# Shaping a nanobody to fit the FluMu Ner protein

This site on Ner, a DNA-binding protein of the Mu-like prophage FluMu, mixes hydrophobic side chains with charged groups, amides and exposed backbone across its helices and loops. A binder must cover the nonpolar surface while compensating any polar groups it cuts off from water.

Target sequence: MSVLEKPKKTAEQDWHRADILAELKKNGWSLRSLAKEGQVSYNTLKTVLDKSYPKMERLVANAIGVPPEVIWAGRFAERNKRPTLQHKY

Starting nanobody: QLQLVESGGGLVQAGGSLRLSCTASGSALTMGWFRQGPGKEREFVASINRNGDGKYYVDSVKGRFTISRDNAKNTLYLQMNSLKSEDTAVYYCAARKSILEPLFDHWGKGTRVTVSS

All structures and effects on binding described here were computed, and none was measured. Residues are numbered sequentially along each chain, without an antibody numbering scheme.

Initially, binder T30, S47 and L103 gathered around target G65, while binder F44 covered target P67 and V70. Binder Y56 lay against target W15, E23, I64 and V66. Each candidate was made from the best design so far, called the template.

## 1. N49W and D53W

Combining N49W and D53W gave a far poorer predicted binder. Binder N49 had hydrogen-bonded to target N27, and the backbone of binder D53 to target K26, but the mutant could not be placed reliably. The large indoles may have crowded this polar edge, though neither mutation could be blamed individually.

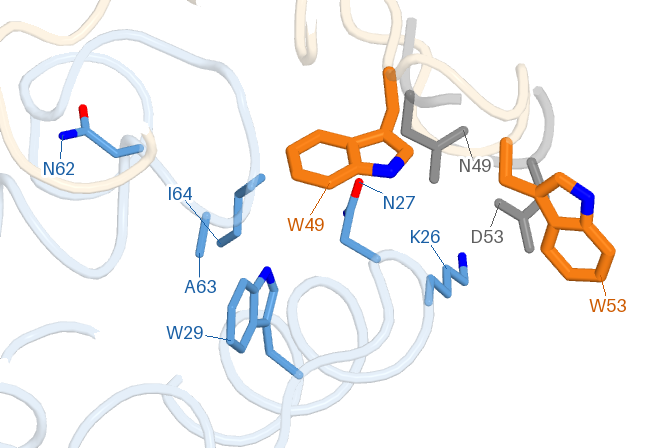
N49W and D53W are shown near target K26 and N27, with old side chains gray, new ones orange and target residues blue. The close-ups each come from a single predicted structure, whose polar contacts are dashed; the description keeps to bonds found in a majority of the models.

## 2. S47R

S47R was predicted to be severely damaging. The serine had hydrogen-bonded to the backbone of target G65, and with arginine no dependable binding arrangement emerged. Such a close approach to backbone probably left little room for a long, charged side chain.

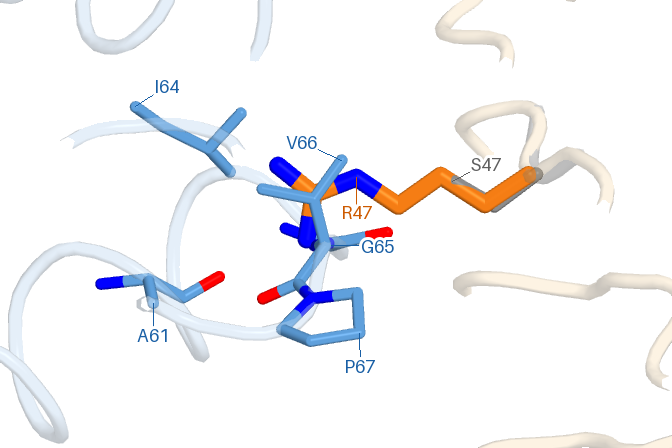
S47R is laid onto the template's pose beside target G65, V66 and P67.

## 3. R96Y

Predicted binding was essentially unchanged by R96Y, and the template stayed. Like arginine, tyrosine rested against target N62 and hydrogen-bonded to its backbone, suggesting that the positive charge was dispensable. Binder I99 also gained contact with N62, without evident benefit.

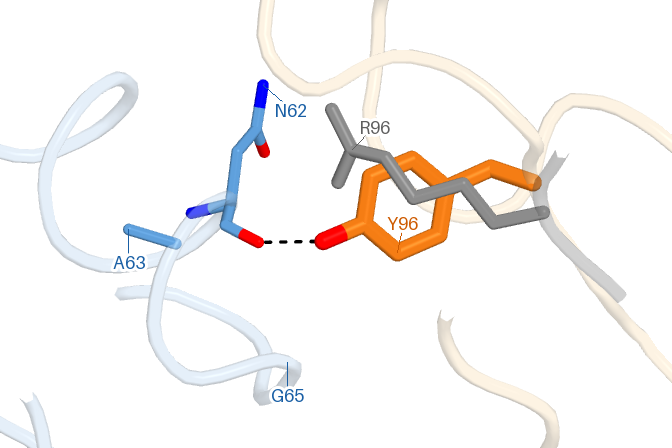
R96Y is shown with target N62, A63 and G65.

## 4. L29Y

L29Y produced a better predicted binder and became the template. Neither leucine nor tyrosine touched the target consistently, so the contacts did not explain the gain.

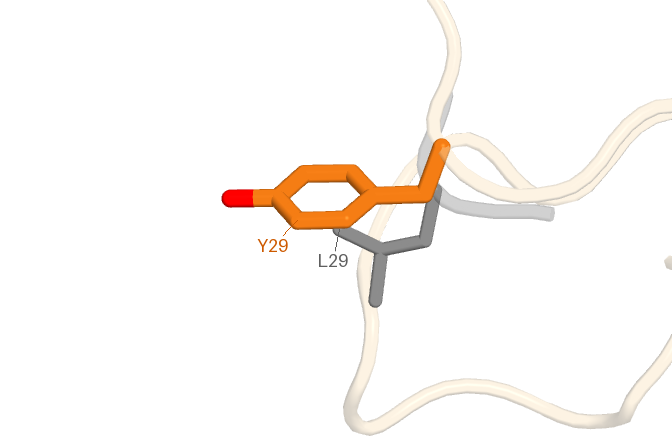
L29Y is shown with no target residue close enough to draw.

## 5. T30I and G54P

Together, T30I and G54P lowered predicted affinity. Isoleucine lay against target G65 as threonine had, and proline met target K26 and N27, where glycine had only grazed E23 and K26. Despite added contacts elsewhere, binder D53 lost its packing and backbone hydrogen bond with K26, which may have outweighed the gains.

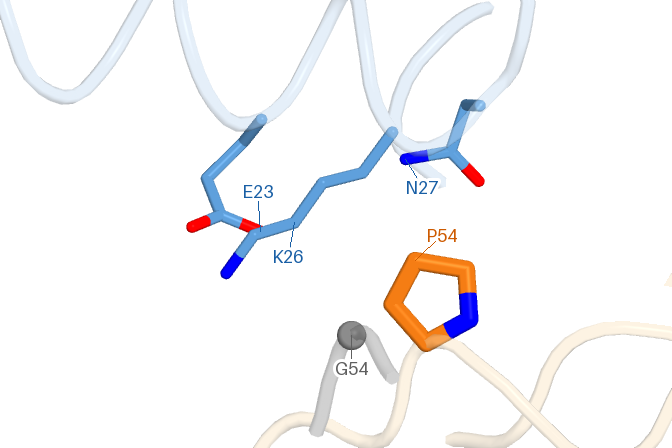
G54P is shown with target E23, K26 and N27.

## 6. T30S and S47T

The candidate carrying T30S and S47T was expected to be a much weaker binder. Both original residues had contacted target G65, and the mutant had no convincing placement. Threonine retained a hydroxyl at binder position 47, but its extra methyl may have obstructed the backbone hydrogen bond. Removing a methyl at binder position 30 could also have contributed.

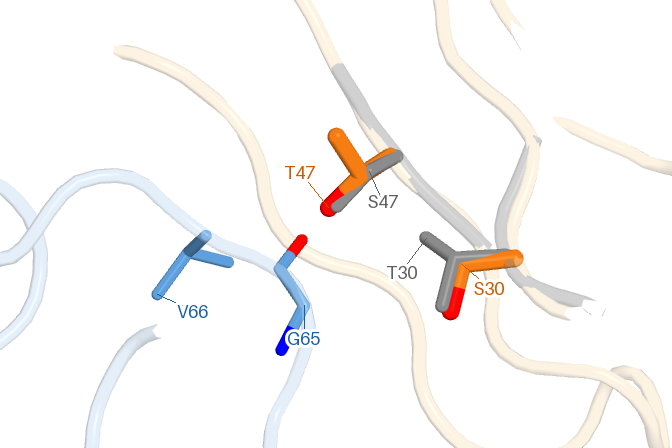
T30S and S47T are laid onto the template's pose near target G65 and V66.

## 7. G54P

On its own, G54P reduced predicted binding. Proline again settled against target K26 and N27, while binder D53 lost its hold on K26 and binder L103 left target G65. T30I was therefore unnecessary for a loss. Replacing flexible glycine with a rigid ring plausibly disturbed the neighboring D53 backbone.

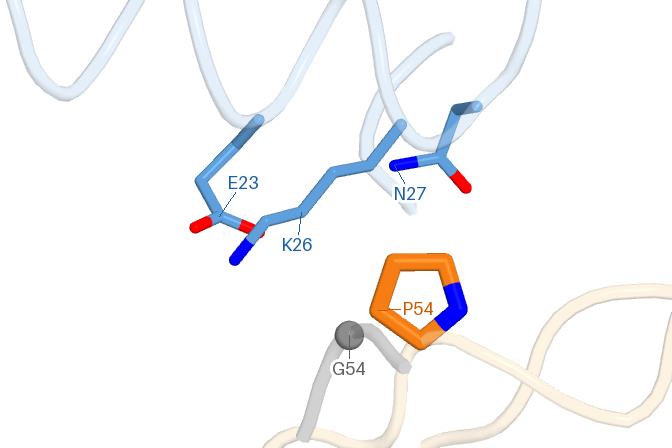
G54P appears beside target E23, K26 and N27.

## 8. S47I

Predicted affinity was far lower with S47I. Isoleucine had no hydroxyl to offer the backbone of target G65, and the complex could not be modelled with confidence. Alongside the arginine and threonine candidates, this suggested a need for both small size and hydrogen bonding.

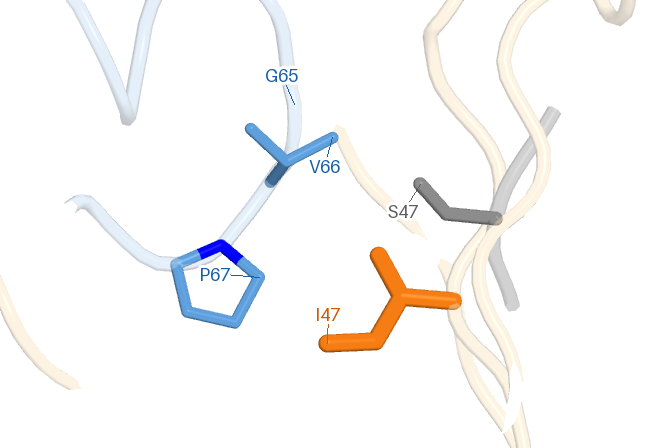
S47I is shown with target G65, V66 and P67.

## 9. R96I and L103P

Pairing R96I with L103P gave a far better predicted binder, which became the template. Isoleucine still lay against target N62 but gave up arginine's hydrogen bond to its backbone. Binder position 103 kept N62 and exchanged target G65, V66 and P67 for R58 and P68.

The nanobody also shifted. Its D53 left target K26, while its Y29 now packed against target A63 and hydrogen-bonded to target W29 and the A63 backbone. The compact nonpolar replacements may have allowed a better overall fit, but their separate contributions remained unknown.

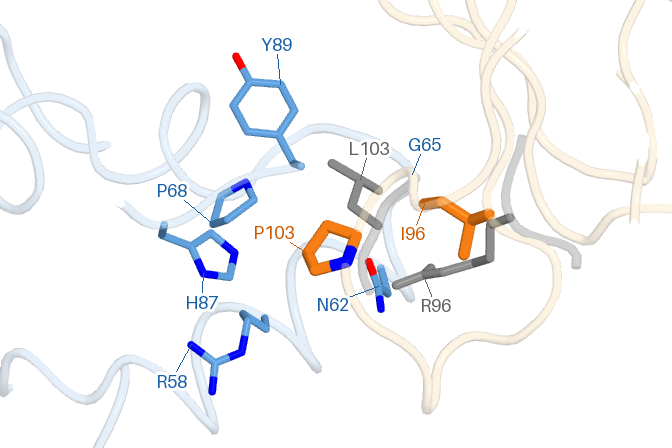
R96I and L103P are shown near target R58, N62, G65 and P68, with the old binder laid onto the new pose.

## 10. Y29R and S47N

Y29R with S47N sharply reduced predicted binding. The mutations replaced the tyrosine contacting target W29 and A63 and the serine bonded to target G65, leaving no trustworthy pose. Both new residues could form hydrogen bonds in principle, but perhaps lacked the geometry. Given the earlier results at position 47, Y29R could not be judged separately.

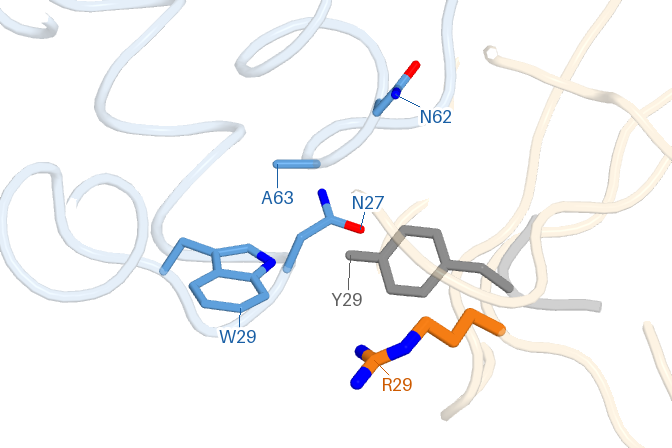
Y29R is shown with target N27, W29, N62 and A63.

## 11. I99V

I99V yielded a poorer predicted binder. Valine preserved contact with target W29 and N62, including the backbone hydrogen bond, but traded target E37 for A63. Binder L100 picked up E37 instead. Isoleucine's extra carbon probably filled this space more effectively.

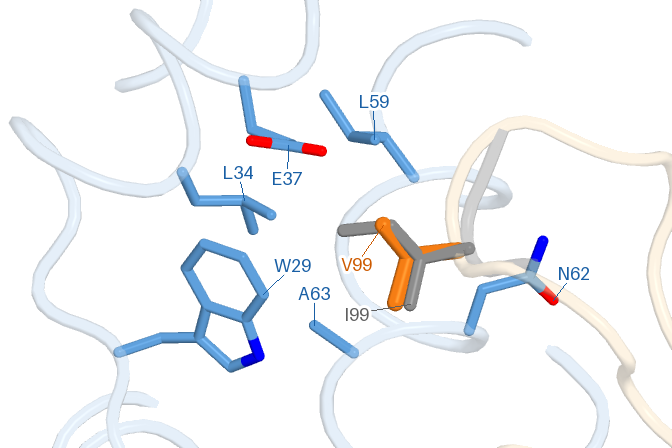
I99V is shown among target W29, E37, N62 and A63.

## 12. G54P

On the current template, G54P improved predicted binding and was carried forward. Glycine had made no consistent contact, whereas proline rested against target K26 and N27.

In candidate 7, the same packing had come with the loss of binder D53's hydrogen bond to K26. That bond had already disappeared in candidate 9, so proline could plausibly now add contact without the earlier cost.

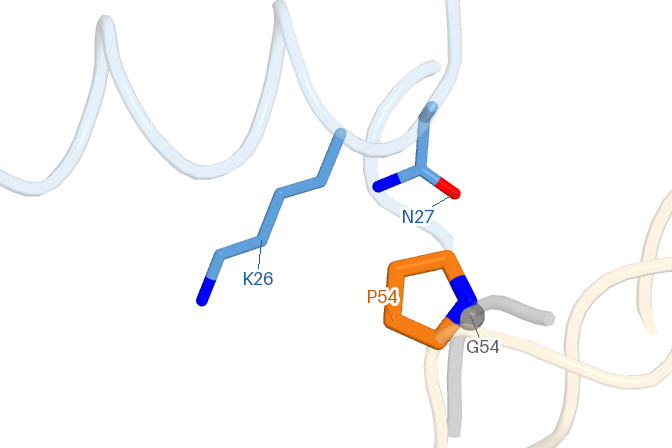
G54P is shown against target K26 and N27.

## 13. Y56A

Y56A was predicted to be highly damaging. Tyrosine had hydrogen-bonded to target E23 and N27 while covering I64 and V66, whereas alanine merely brushed target L4 and V66. The binder shifted, and its P54 lost target K26 and N27. A new salt bridge from binder K55 to target E23 apparently could not replace the ring and hydroxyl.

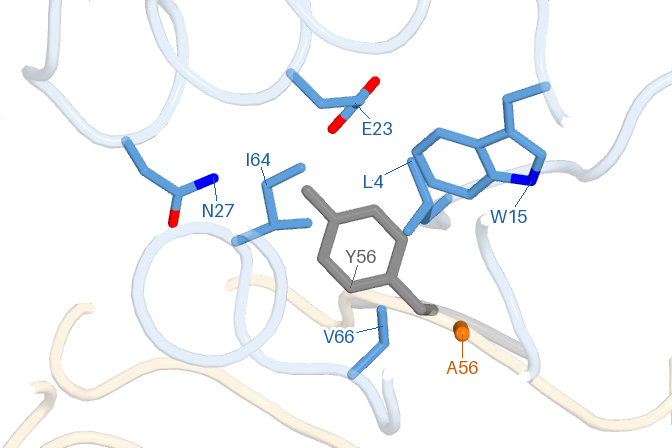
Y56A is shown with target E23, N27, I64 and V66.

## 14. P102D

P102D left predicted affinity about the same and was not retained. Proline had only skimmed target N62, and aspartate made similarly marginal contact with target R58 and N62. No salt bridge appeared, suggesting that nearby opposite charges alone offered little.

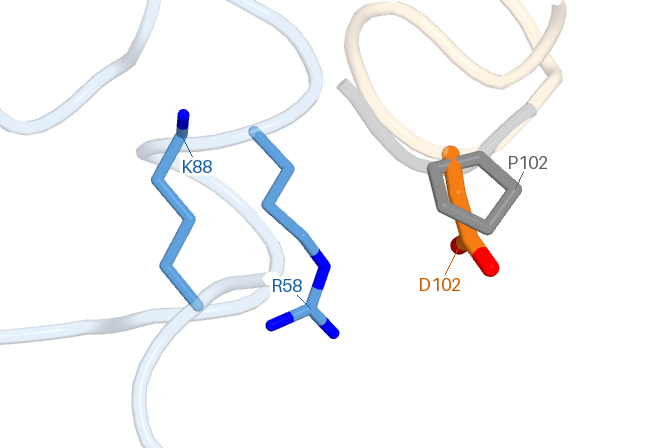
P102D is shown with target R58 and K88.

## 15. N49H

N49H was predicted to be tolerated, without enough change to replace the template. Histidine packed against target N27 where asparagine had formed a hydrogen bond. Either that bond contributed little or the new packing compensated for it.

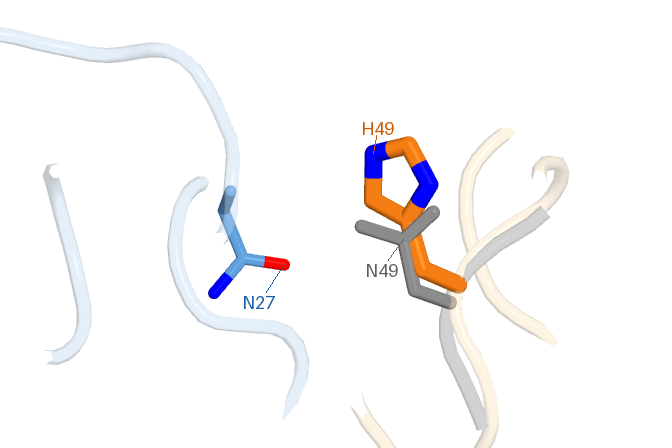
N49H is shown beside target N27.

## 16. I96L

With I96L, predicted binding was effectively unchanged, so isoleucine stayed. Leucine kept contact with target N62 but lost G65, and binder P103 also left N62. This position seemed to accept some variation in hydrophobic shape.

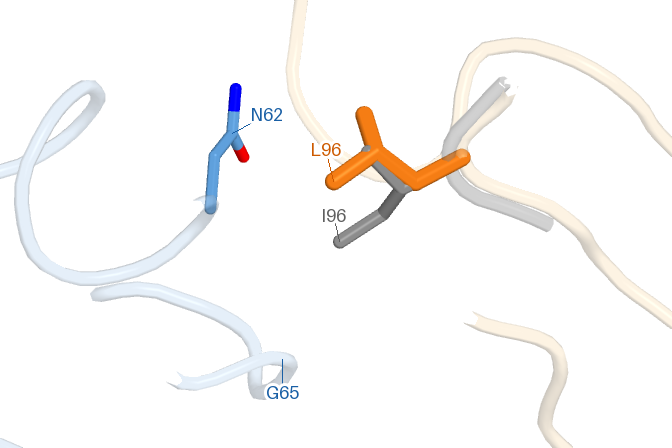
I96L is shown with target N62 and G65.

## 17. P103W

P103W was expected to make a much weaker binder. Tryptophan retained target P68 but exchanged R58 and N62 for A61, V66 and P67. Binder F44 lost target V70, and binder I96 and F104 lost target G65. The bulky ring probably made its own contacts at its neighbors' expense.

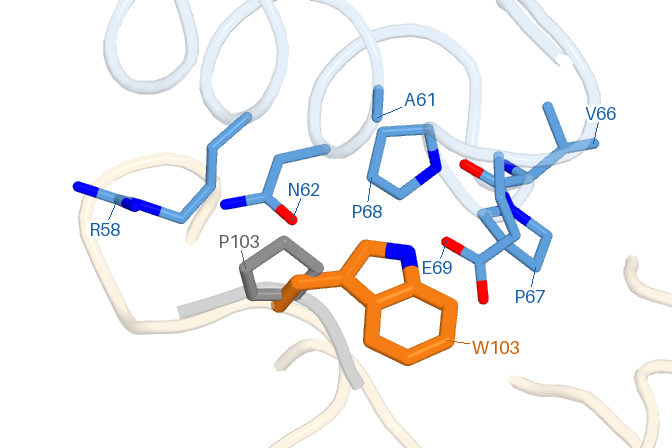
P103W is shown among target R58, A61, N62, V66, P67 and P68.

## 18. P54Y

Predicted affinity held roughly steady with P54Y, and proline was kept. Tyrosine maintained contact with target K26 and N27, reached I64 and hydrogen-bonded to E23. However, binder Y56 exchanged target E23 for W15 and V70, and binder N49 lost its hydrogen bond to N27. The gains and losses appeared to cancel.

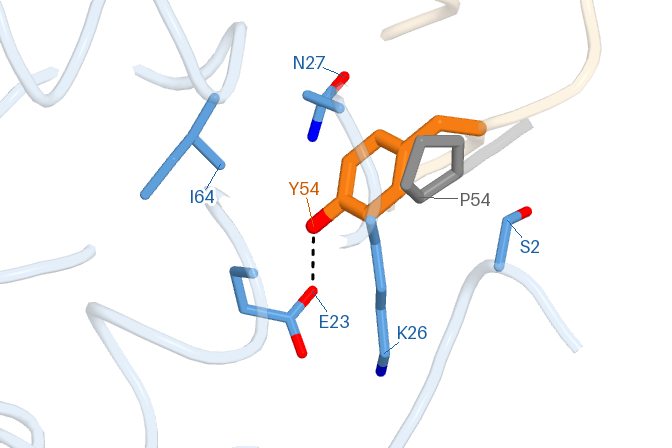
P54Y is shown with target E23, K26, N27 and I64.

## The final design and what Ner asks of a binder

Candidate 12 was the best design overall. Carrying L29Y, G54P, R96I and L103P, it was a far better predicted binder than the starting nanobody, with a confidently modelled interface.

Final sequence: QLQLVESGGGLVQAGGSLRLSCTASGSAYTMGWFRQGPGKEREFVASINRNGDPKYYVDSVKGRFTISRDNAKNTLYLQMNSLKSEDTAVYYCAAIKSILEPPFDHWGKGTRVTVSS

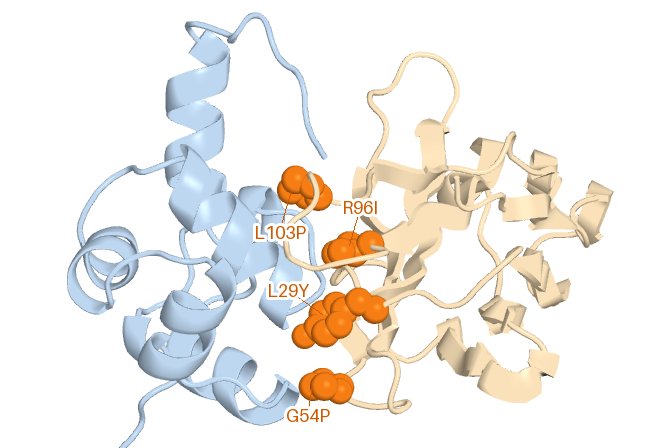
The final complex is shown with the target pale blue, the binder pale orange and the mutated side chains as orange spheres.

The predictions favored a close fit along target N62 through P68. Binder S47 supplied a small hydrogen-bonding side chain to the G65 backbone, while binder T30, F34, F44 and F104 covered that loop. Compact nonpolar residues at binder positions 96 and 103 were favored as a pair, with isoleucine or leucine at 96 and proline at 103.

Around this core, the predictions favored tyrosines at binder positions 29 and 56, combining ring packing with hydrogen bonds, and isoleucine over valine at 99. Proline or tyrosine suited binder position 54 beside target K26 and N27, although proline helped only after the nanobody had shifted. Histidine at binder position 49 and aspartate at 102 were tolerated.

The predictions argued against replacing binder S47, trimming Y56 or I99, and introducing tryptophan at 103 or at 49 and 53 together. Added bulk tended to be acceptable where the surrounding interface could keep its fit.